Researcher: What is the target, and where is the site?

Modeller: It is a DUF982 domain-containing protein from Phyllobacteriaceae, possibly a single domain of it. The site is mostly helical, with a little adjoining loop.

Researcher: The binder is a nanobody, and both chains are numbered sequentially, without antibody numbering.

Target: MAGEAAVQFSVSVWVRDGEIGVSPISTVEEALAFIKEWPVDKRGPLYFVASNSLESAVSKSIAADEARARFMDFCDEAGVLAEGRIAL

Starting nanobody: QVQLQESGGGLVQAGGSLRLSCAASGSIFEIYLMGWYRQAPGKQRELVAHSYIDGYIKYADSVKGRFTISRDNAKNTVYLQMNSLKPEDTAVYYCNAIVVRGEYDAEDYWGQGTQVTVSS

Backbone model:
């Protein structure tokens, strides 16, 4: 019953949580919740690609780890990836 | 309406080098990033390197110091120089591009892939 499992990433994505903390994002649903709060005026091209990929993974049109790759790209651009580039 | 064409794959001995190329053609407004992913048999596709339009470059930890990405914006082409190749680098390498179509519109394009095989 593969359809009963959460839509898990094979490896969590670690994001900055405030100024000094980090938090794991382990599922497509957690990633969607994270990006839904991103300010509209800071949404660049990778936000839209990640959002579309995550929605597709919810509907199981693509694999969760494919959406993970797009989500990581967004997080790095946004400066929230724990070992990624700094925003601004 | 954008096509990505990879080249440069092949068979090489461990410790050797290869250079991959990927040219983008078609109705191109602005290529926001170009880069490379790879997928080994039985594994998930993983990032190798990205080259952003603003000059930012991201590498996977497993290739840092061995691989170098570069970009020729005049030719809409990205290159991956792969040195000190290891058998674990064996994979199909895919070119990726994010093309901006408008202020809030971007599209994700993939090449067909090129095989890299590193023998021990």
């Amino acid at each position: 019953m593969a359809g009963e499992a959460a839509v898990q990433f094979s490896v969590s994505v670690w994001v900055r949580d405030g100024e000094i903390g980090v938090s794991p994002i382990s599922t497509v649903e957690e990633a969607l919740a994270f990006i839904k709060e991103w300010p509209v005026d800071k949404r660049g091209p990778l936000y839209f690609v990640a959002s579309n990929s995550l929605e597709s993974a919810v509907s199981k049109s693509i694999a969760a780890d494919e959406a993970r790759a797009r989500f990581m790209d967004f997080c790095d651009e946004a400066g929230v990836l724990a070992e990624g580039r700094i925003a601004l | 309406q954008v096509q990505l064409q990879e080249s440069g794959g092949g068979l090489v001995q461990a410790g050797g080098s290869l250079r991959l190329s990927c040219a983008a053609s078609g109705s191109i407004f602005e290529i926001y990033l170009m880069g490379w992913y790879r997928q080994a048999p039985g594994k998930q596709r993983e990032l190798v390197a990205h080259s952003y339009i603003d000059g930012y470059i991201k590498y996977a930890d497993s290739v840092k110091g061995r691989f170098t990405i570069s970009r020729d914006n005049a030719k809409n082409t990205v290159y991956l120089q792969m040195n000190s190749l290891k058998p674990e680098d064996t994979a199909v390498y895919y070119c990726n591009a994010i093309v901006v179509r408008g202020e809030y519109d971007a599209e994700d394009y993939w090449g067909q892939g090129t095989q890299v095989t590193v023998s021990s």

Modeller: Every structure and binding outcome here is computed, not measured. Each step mutates the incumbent, the best design so far. Residues are the binder's unless assigned to the target.

Researcher: The start has no reliable pose, so its contacts are unknown. What is expected from Y32L in CDR1 with Y56W in CDR2?

Modeller: Binding is likely impaired. The variant lacks a reliable pose too, so contacts cannot explain why.

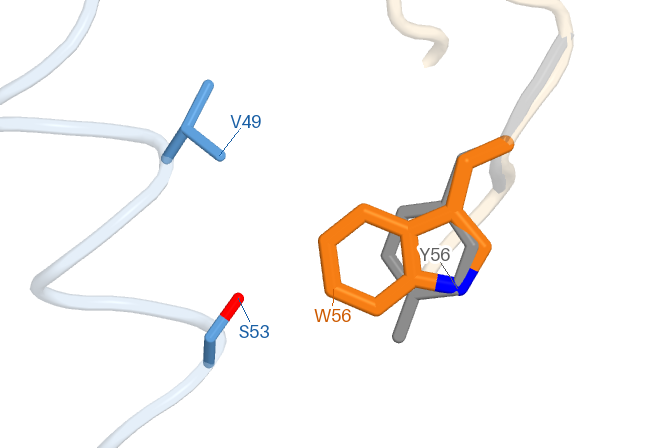
Y56W with target V49 and S53; close-ups show old side chains in gray, new ones in orange and target residues in blue. Throughout, dashed lines are the polar contacts of just the one model drawn; a bond that most other predictions lack is treated as absent in the text.

Researcher: Could N96D, at the base of CDR3, boost binding?

Modeller: Yes, the predicted gain is large, and N96D is carried forward. A pose emerges with D96 salt-bridged to target R70. That charge pair probably anchors the binder, despite the like charge of target D73 nearby.

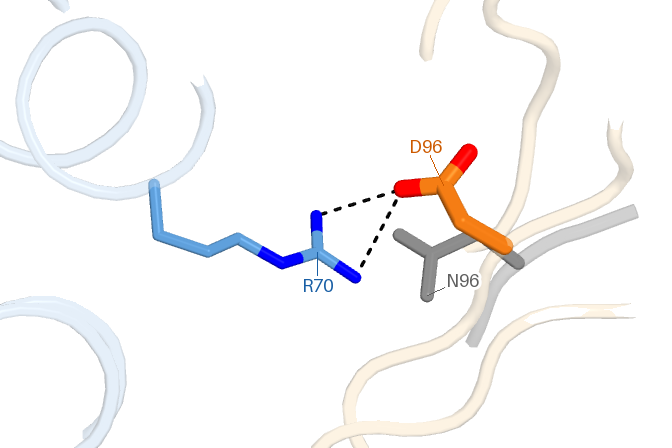
N96D with target R70.

Researcher: Y32 packs against target P45 and L46 and hydrogen-bonds to target E77. In CDR3, Y104 touches target F48, while D108 contacts target V49 and, like D96, pairs with target R70. Rate Y32F, D96Y, Y104R and D108L together.

Modeller: They hurt badly in the prediction, leaving no dependable pose. Losing both acidic partners of target R70 is a plausible cause.

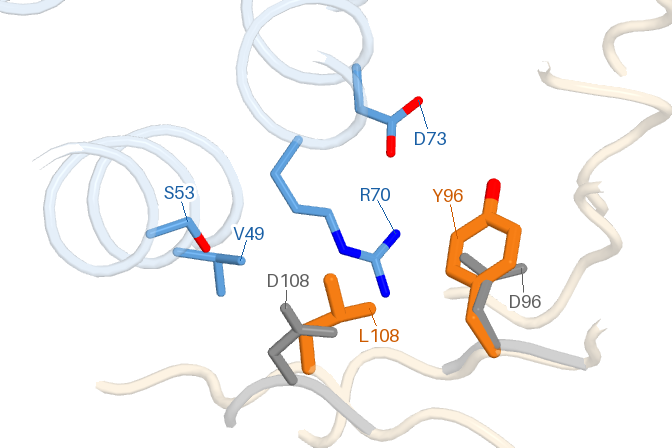
D108L and D96Y with target V49, R70 and D73.

Researcher: True or false: D96E with D108W, changing both of those acids, weakens binding.

Modeller: True, and by a large predicted margin, with no trustworthy pose. Glutamate keeps the charge, so its extra length or tryptophan's bulk may be responsible.

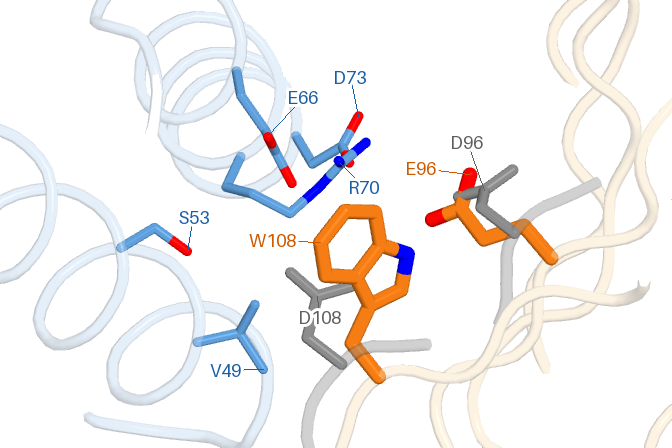
D108W and D96E with target V49, E66, R70 and D73.

Researcher: Y104D alone replaces the ring against target F48. Should I worry?

Modeller: Yes, binding is predicted to worsen. D104 finds no steady partner and the pose shifts, costing framework Q44 its hydrogen bond to target S10 and I98 its packing against target L46. The ring may help seat this version of CDR3.

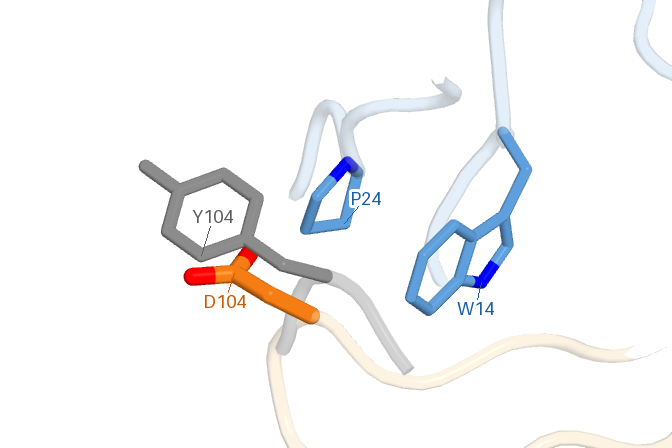
Y104D with target W14 and P24.

Researcher: What is expected from Y32F, D96I, D108S and Y109I? They alter the hydrogen bond to target E77, both salt bridges, and Y109's faint contact with target R70.

Modeller: Binding is likely much impaired, and the pose becomes uncertain. Again target R70 loses both acids, though no single mutation can be blamed.

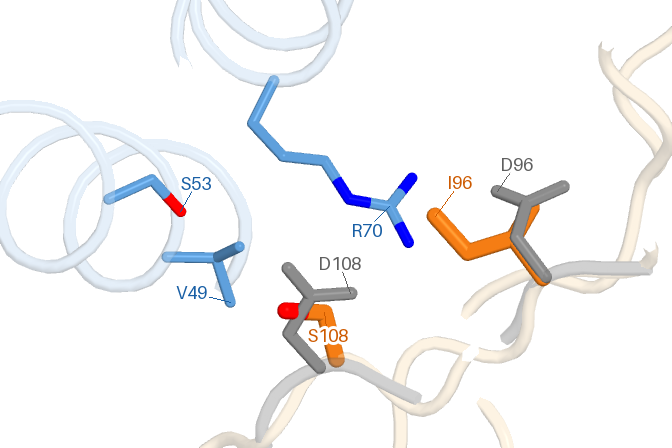
D108S and D96I with target V49, S53 and R70.

Researcher: Y52 in CDR2 rests against target L46. Could Y52S boost binding?

Modeller: No, it likely reduces binding sharply, and no clear pose remains. Serine is probably too small to cover that hydrophobic side chain.

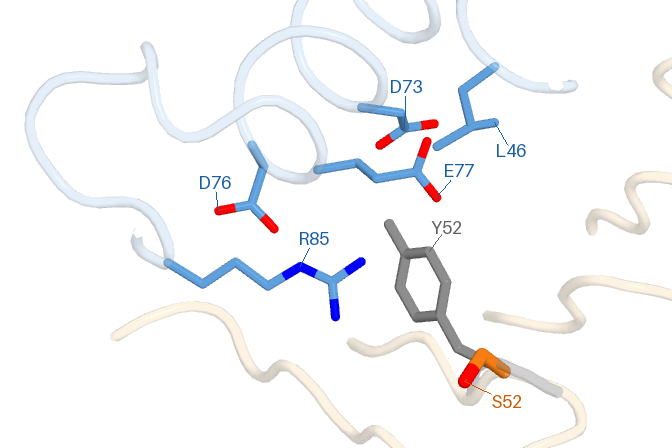
Y52S with target L46, D73 and E77.

Researcher: Rate Y56R, I98N, Y104F and D108Q. Y56 grazes target D76, I98 in CDR3 packs against target L46, V49 and R70, and Y104 and D108 meet target F48 and R70, respectively.

Modeller: The set is predicted to hurt greatly, with no reliable pose. Polar asparagine facing a hydrophobic patch is one suspect.

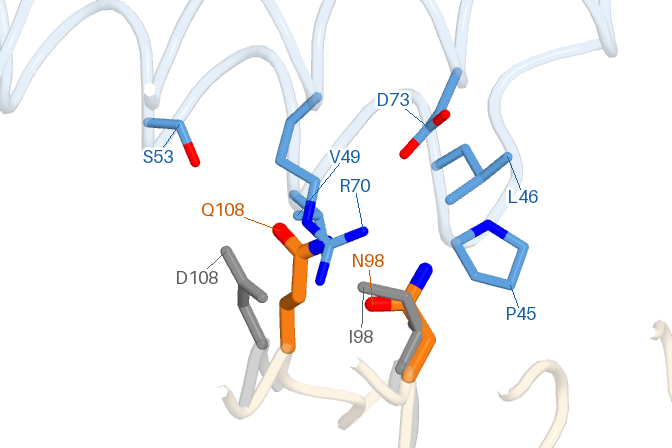
D108Q and I98N with target L46, V49 and R70.

Researcher: L33 in CDR1, Y52 and I98 all touch target L46, and D108 pairs with target R70. True or false: L33E, Y52H, I98L and D108T weaken binding.

Modeller: True, as modelled. The binder docks differently, with H52 on target M72 and the other three around target A82, E83 and G84. Disrupting the cluster around target L46 may cost it the earlier pose.

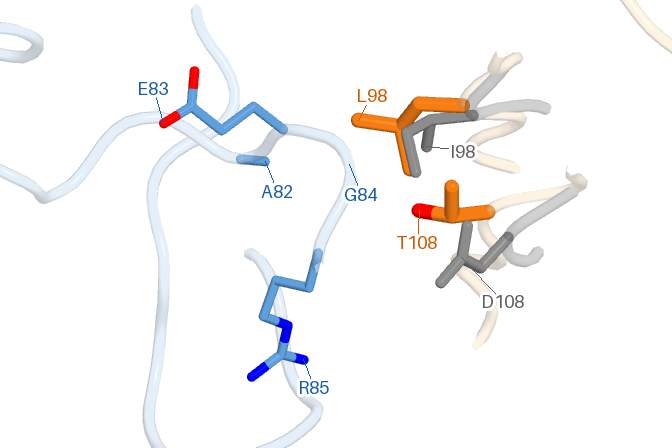
I98L and D108T with target A82, E83 and G84.

Researcher: Should I worry about Y32E, given Y32's contacts with target P45, L46 and E77?

Modeller: Yes, predicted binding falls. E32 lands on target W14 in a different pose. Glutamate presumably covers the nonpolar pair poorly and would repel target E77.

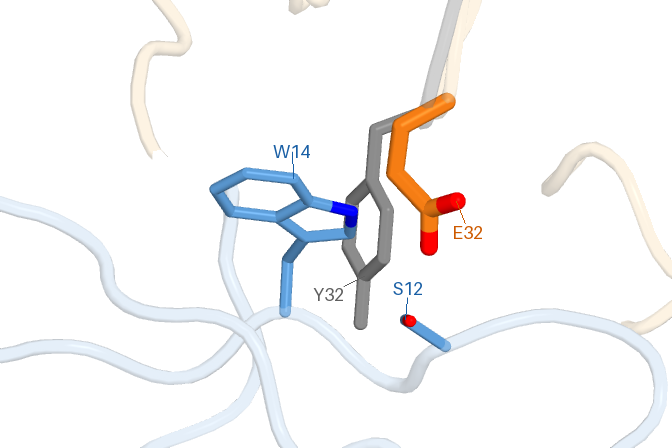
Y32E with target S12 and W14.

Researcher: What is expected from Y32R with A106I? Both old residues touch target P45, A106 from CDR3.

Modeller: Binding is likely far weaker, with no settled pose. Arginine complements target E77 in charge, but losing the ring or crowding position 106 may outweigh that.

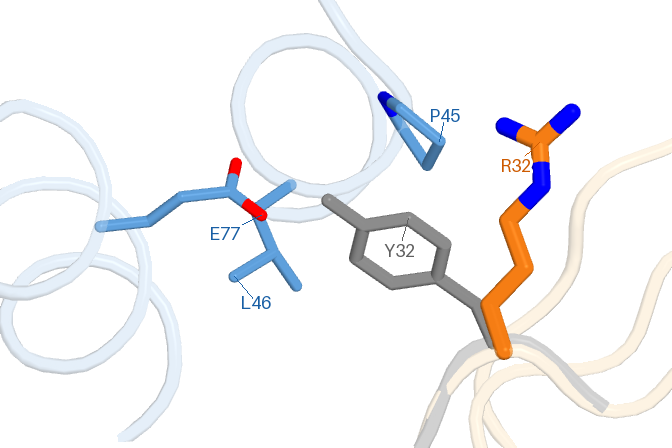
Y32R with target P45, L46 and E77.

Researcher: D105 in CDR3 has no steady contact, while D108 meets target V49 and R70. Could D105G with D108S boost binding?

Modeller: Yes, it likely does, and both are carried forward. S108 hydrogen-bonds to target R70, while G105 has no steady partner. With D96 present, the second salt bridge seems dispensable. Reduced negative charge or a more flexible loop might explain the gain.

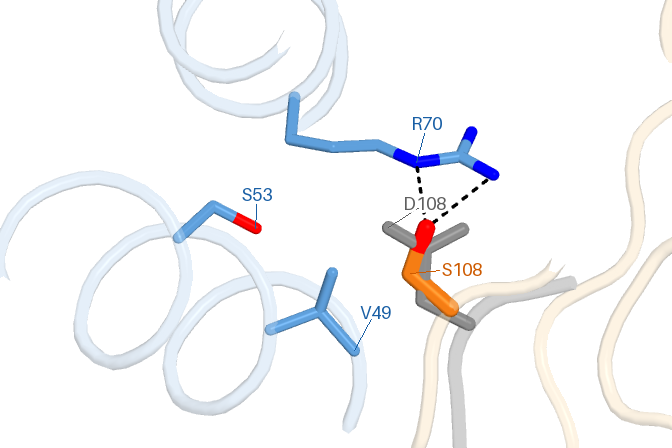
D108S with target V49, S53 and R70.

Researcher: Rate E30R, I53R, V100A and S108E. E30 in CDR1 and I53 in CDR2 have no steady contacts, V100 in CDR3 touches target P45, and S108 bonds to target R70.

Modeller: They hurt severely in the prediction. In a different pose, R30 and R53 form salt bridges with target D76 and D73, A100 loses contact and E108 only brushes target P45. The new charge pairs apparently cannot replace the earlier fit.

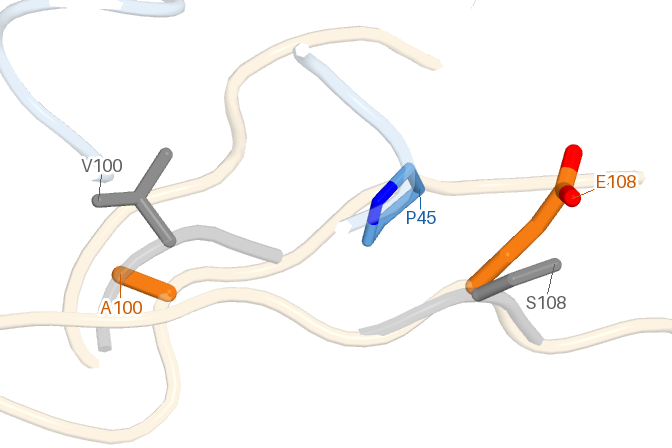
S108E and V100A with target P45.

Researcher: Y56 now has no steady partner, I98 contacts target L46, V49 and R70, Y104 meets target F48, and E107 in CDR3 grazes target V49. True or false: Y56Q, I98V, Y104D and E107Q weaken binding.

Modeller: False; predicted binding tightens, and all four are carried forward. V98 keeps target L46 and V49, D104 packs against target F48, and contacts at 56 and 107 are unchanged. A97's backbone gains a hydrogen bond to target R70 and S108 reaches target V49, while V100 leaves target P45. Smaller valine may let the loop resettle, but credit cannot be divided. Y104D was unfavorable alone earlier, so context seems to matter.

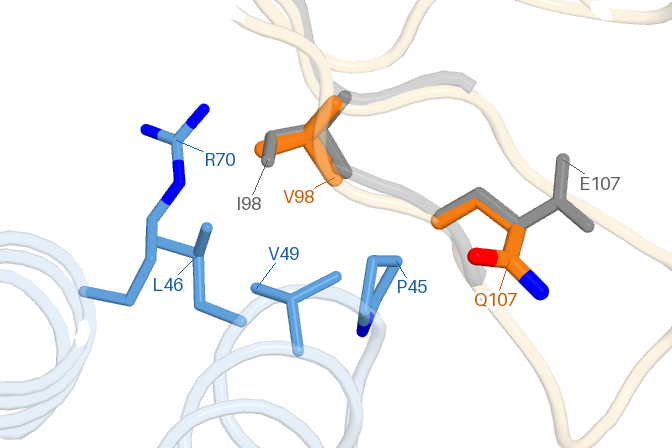
I98V and E107Q with target L46, V49 and R70.

Researcher: Y109, at the end of CDR3, only skims target R70. Should I worry about Y109L?

Modeller: No, predicted binding stays about level, and the incumbent stands. L109 hydrogen-bonds to target R70 through its backbone, suggesting the side chain matters little.

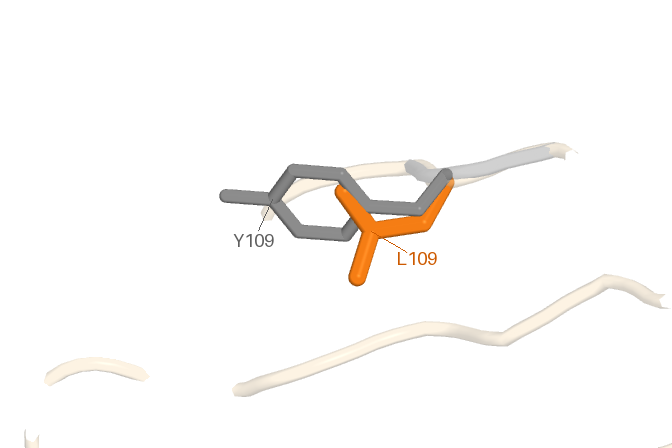
Y109L, with no target residue close enough to draw.

Researcher: K58 in CDR2 forms a salt bridge with target D76, and G105 now brushes target F48. What is expected from K58D with G105W?

Modeller: Binding is likely greatly impaired. The pose changes, leaving D58 without a steady partner and W105 grazing target R70, D73 and R85. Charge repulsion at 58 or bulk at 105 could be responsible.

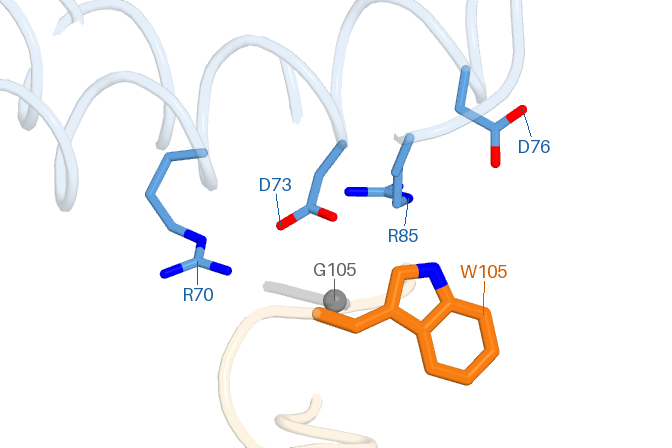
G105W with target R70, D73 and R85.

Researcher: Could K58H with V98D boost binding? They alter that salt bridge and the packing against target L46 and V49.

Modeller: No, it likely drops steeply, with no dependable pose. Histidine is mostly uncharged, and aspartate probably suits the hydrophobic patch poorly.

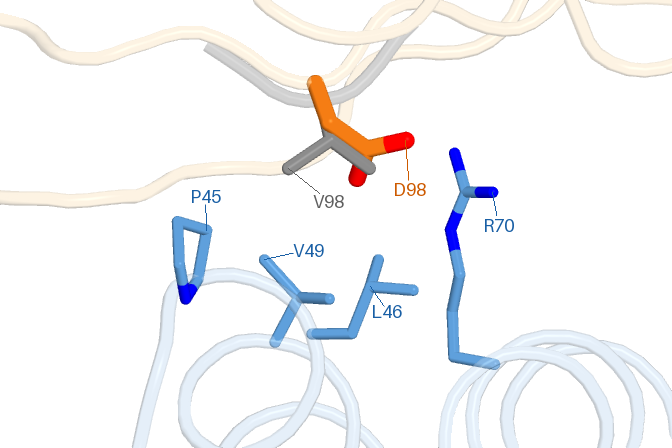
V98D with target L46, V49 and R70.

Researcher: Rate L33M, H50L, Y52W and G105D. L33 packs against target L46. The others touch lightly: H50 in CDR2 at target R70 and D73, Y52 at target L46 and E77, and G105 at target F48.

Modeller: They are predicted to hurt heavily. M33 and W52 pack against target L46, W52 hydrogen-bonds to target E77, and V100 regains target P45. However, L50 only grazes target D73, D105 has no steady partner, and A97 loses its bond to target R70. That loss may matter, but the contacts do not fully explain the drop.

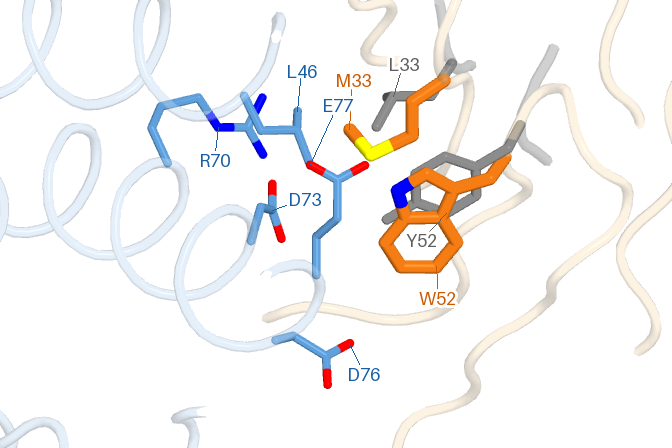
L33M and Y52W with target L46, D73 and E77.

Researcher: Which design is best overall?

Modeller: The one carrying Y56Q, N96D, I98V, Y104D, D105G, E107Q and D108S. It has a confidently modelled interface and far better predicted binding than the start.

Final nanobody: QVQLQESGGGLVQAGGSLRLSCAASGSIFEIYLMGWYRQAPGKQRELVAHSYIDGQIKYADSVKGRFTISRDNAKNTVYLQMNSLKPEDTAVYYCDAVVVRGEDGAQSYWGQGTQVTVSS

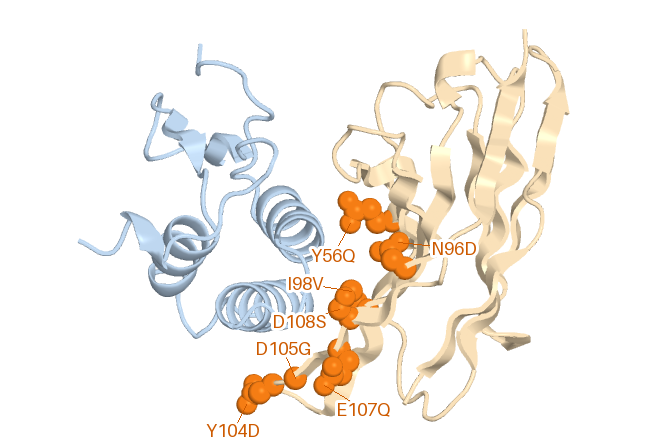
The final complex, with the target pale blue, the binder pale orange and mutated side chains as orange spheres.

Researcher: What does this target want from a binder?

Modeller: The predictions favor surrounding target R70 with aspartate at 96, the backbone of 97 and a small hydrogen-bonding residue at 108. The hydrophobic patch of target P45, L46 and V49 suits nonpolar cover from Y32, L33, V98 and A106, with tyrosine retained at 52. The target's acidic edge takes a hydrogen bond from Y32 at E77 and a salt bridge from K58 at D76.

The framework also contributes contacts, though untested by mutation: Y37 with target A69 and D73, Q44 with target V11 and R68, and W110 with target E66, A69 and R70.

The predictions argue against charge at 32 and serine at 52. Less certainly, since the mutations came in groups, they disfavor replacing D96 or K58, polar residues at 98, and tryptophan at 105 or 108.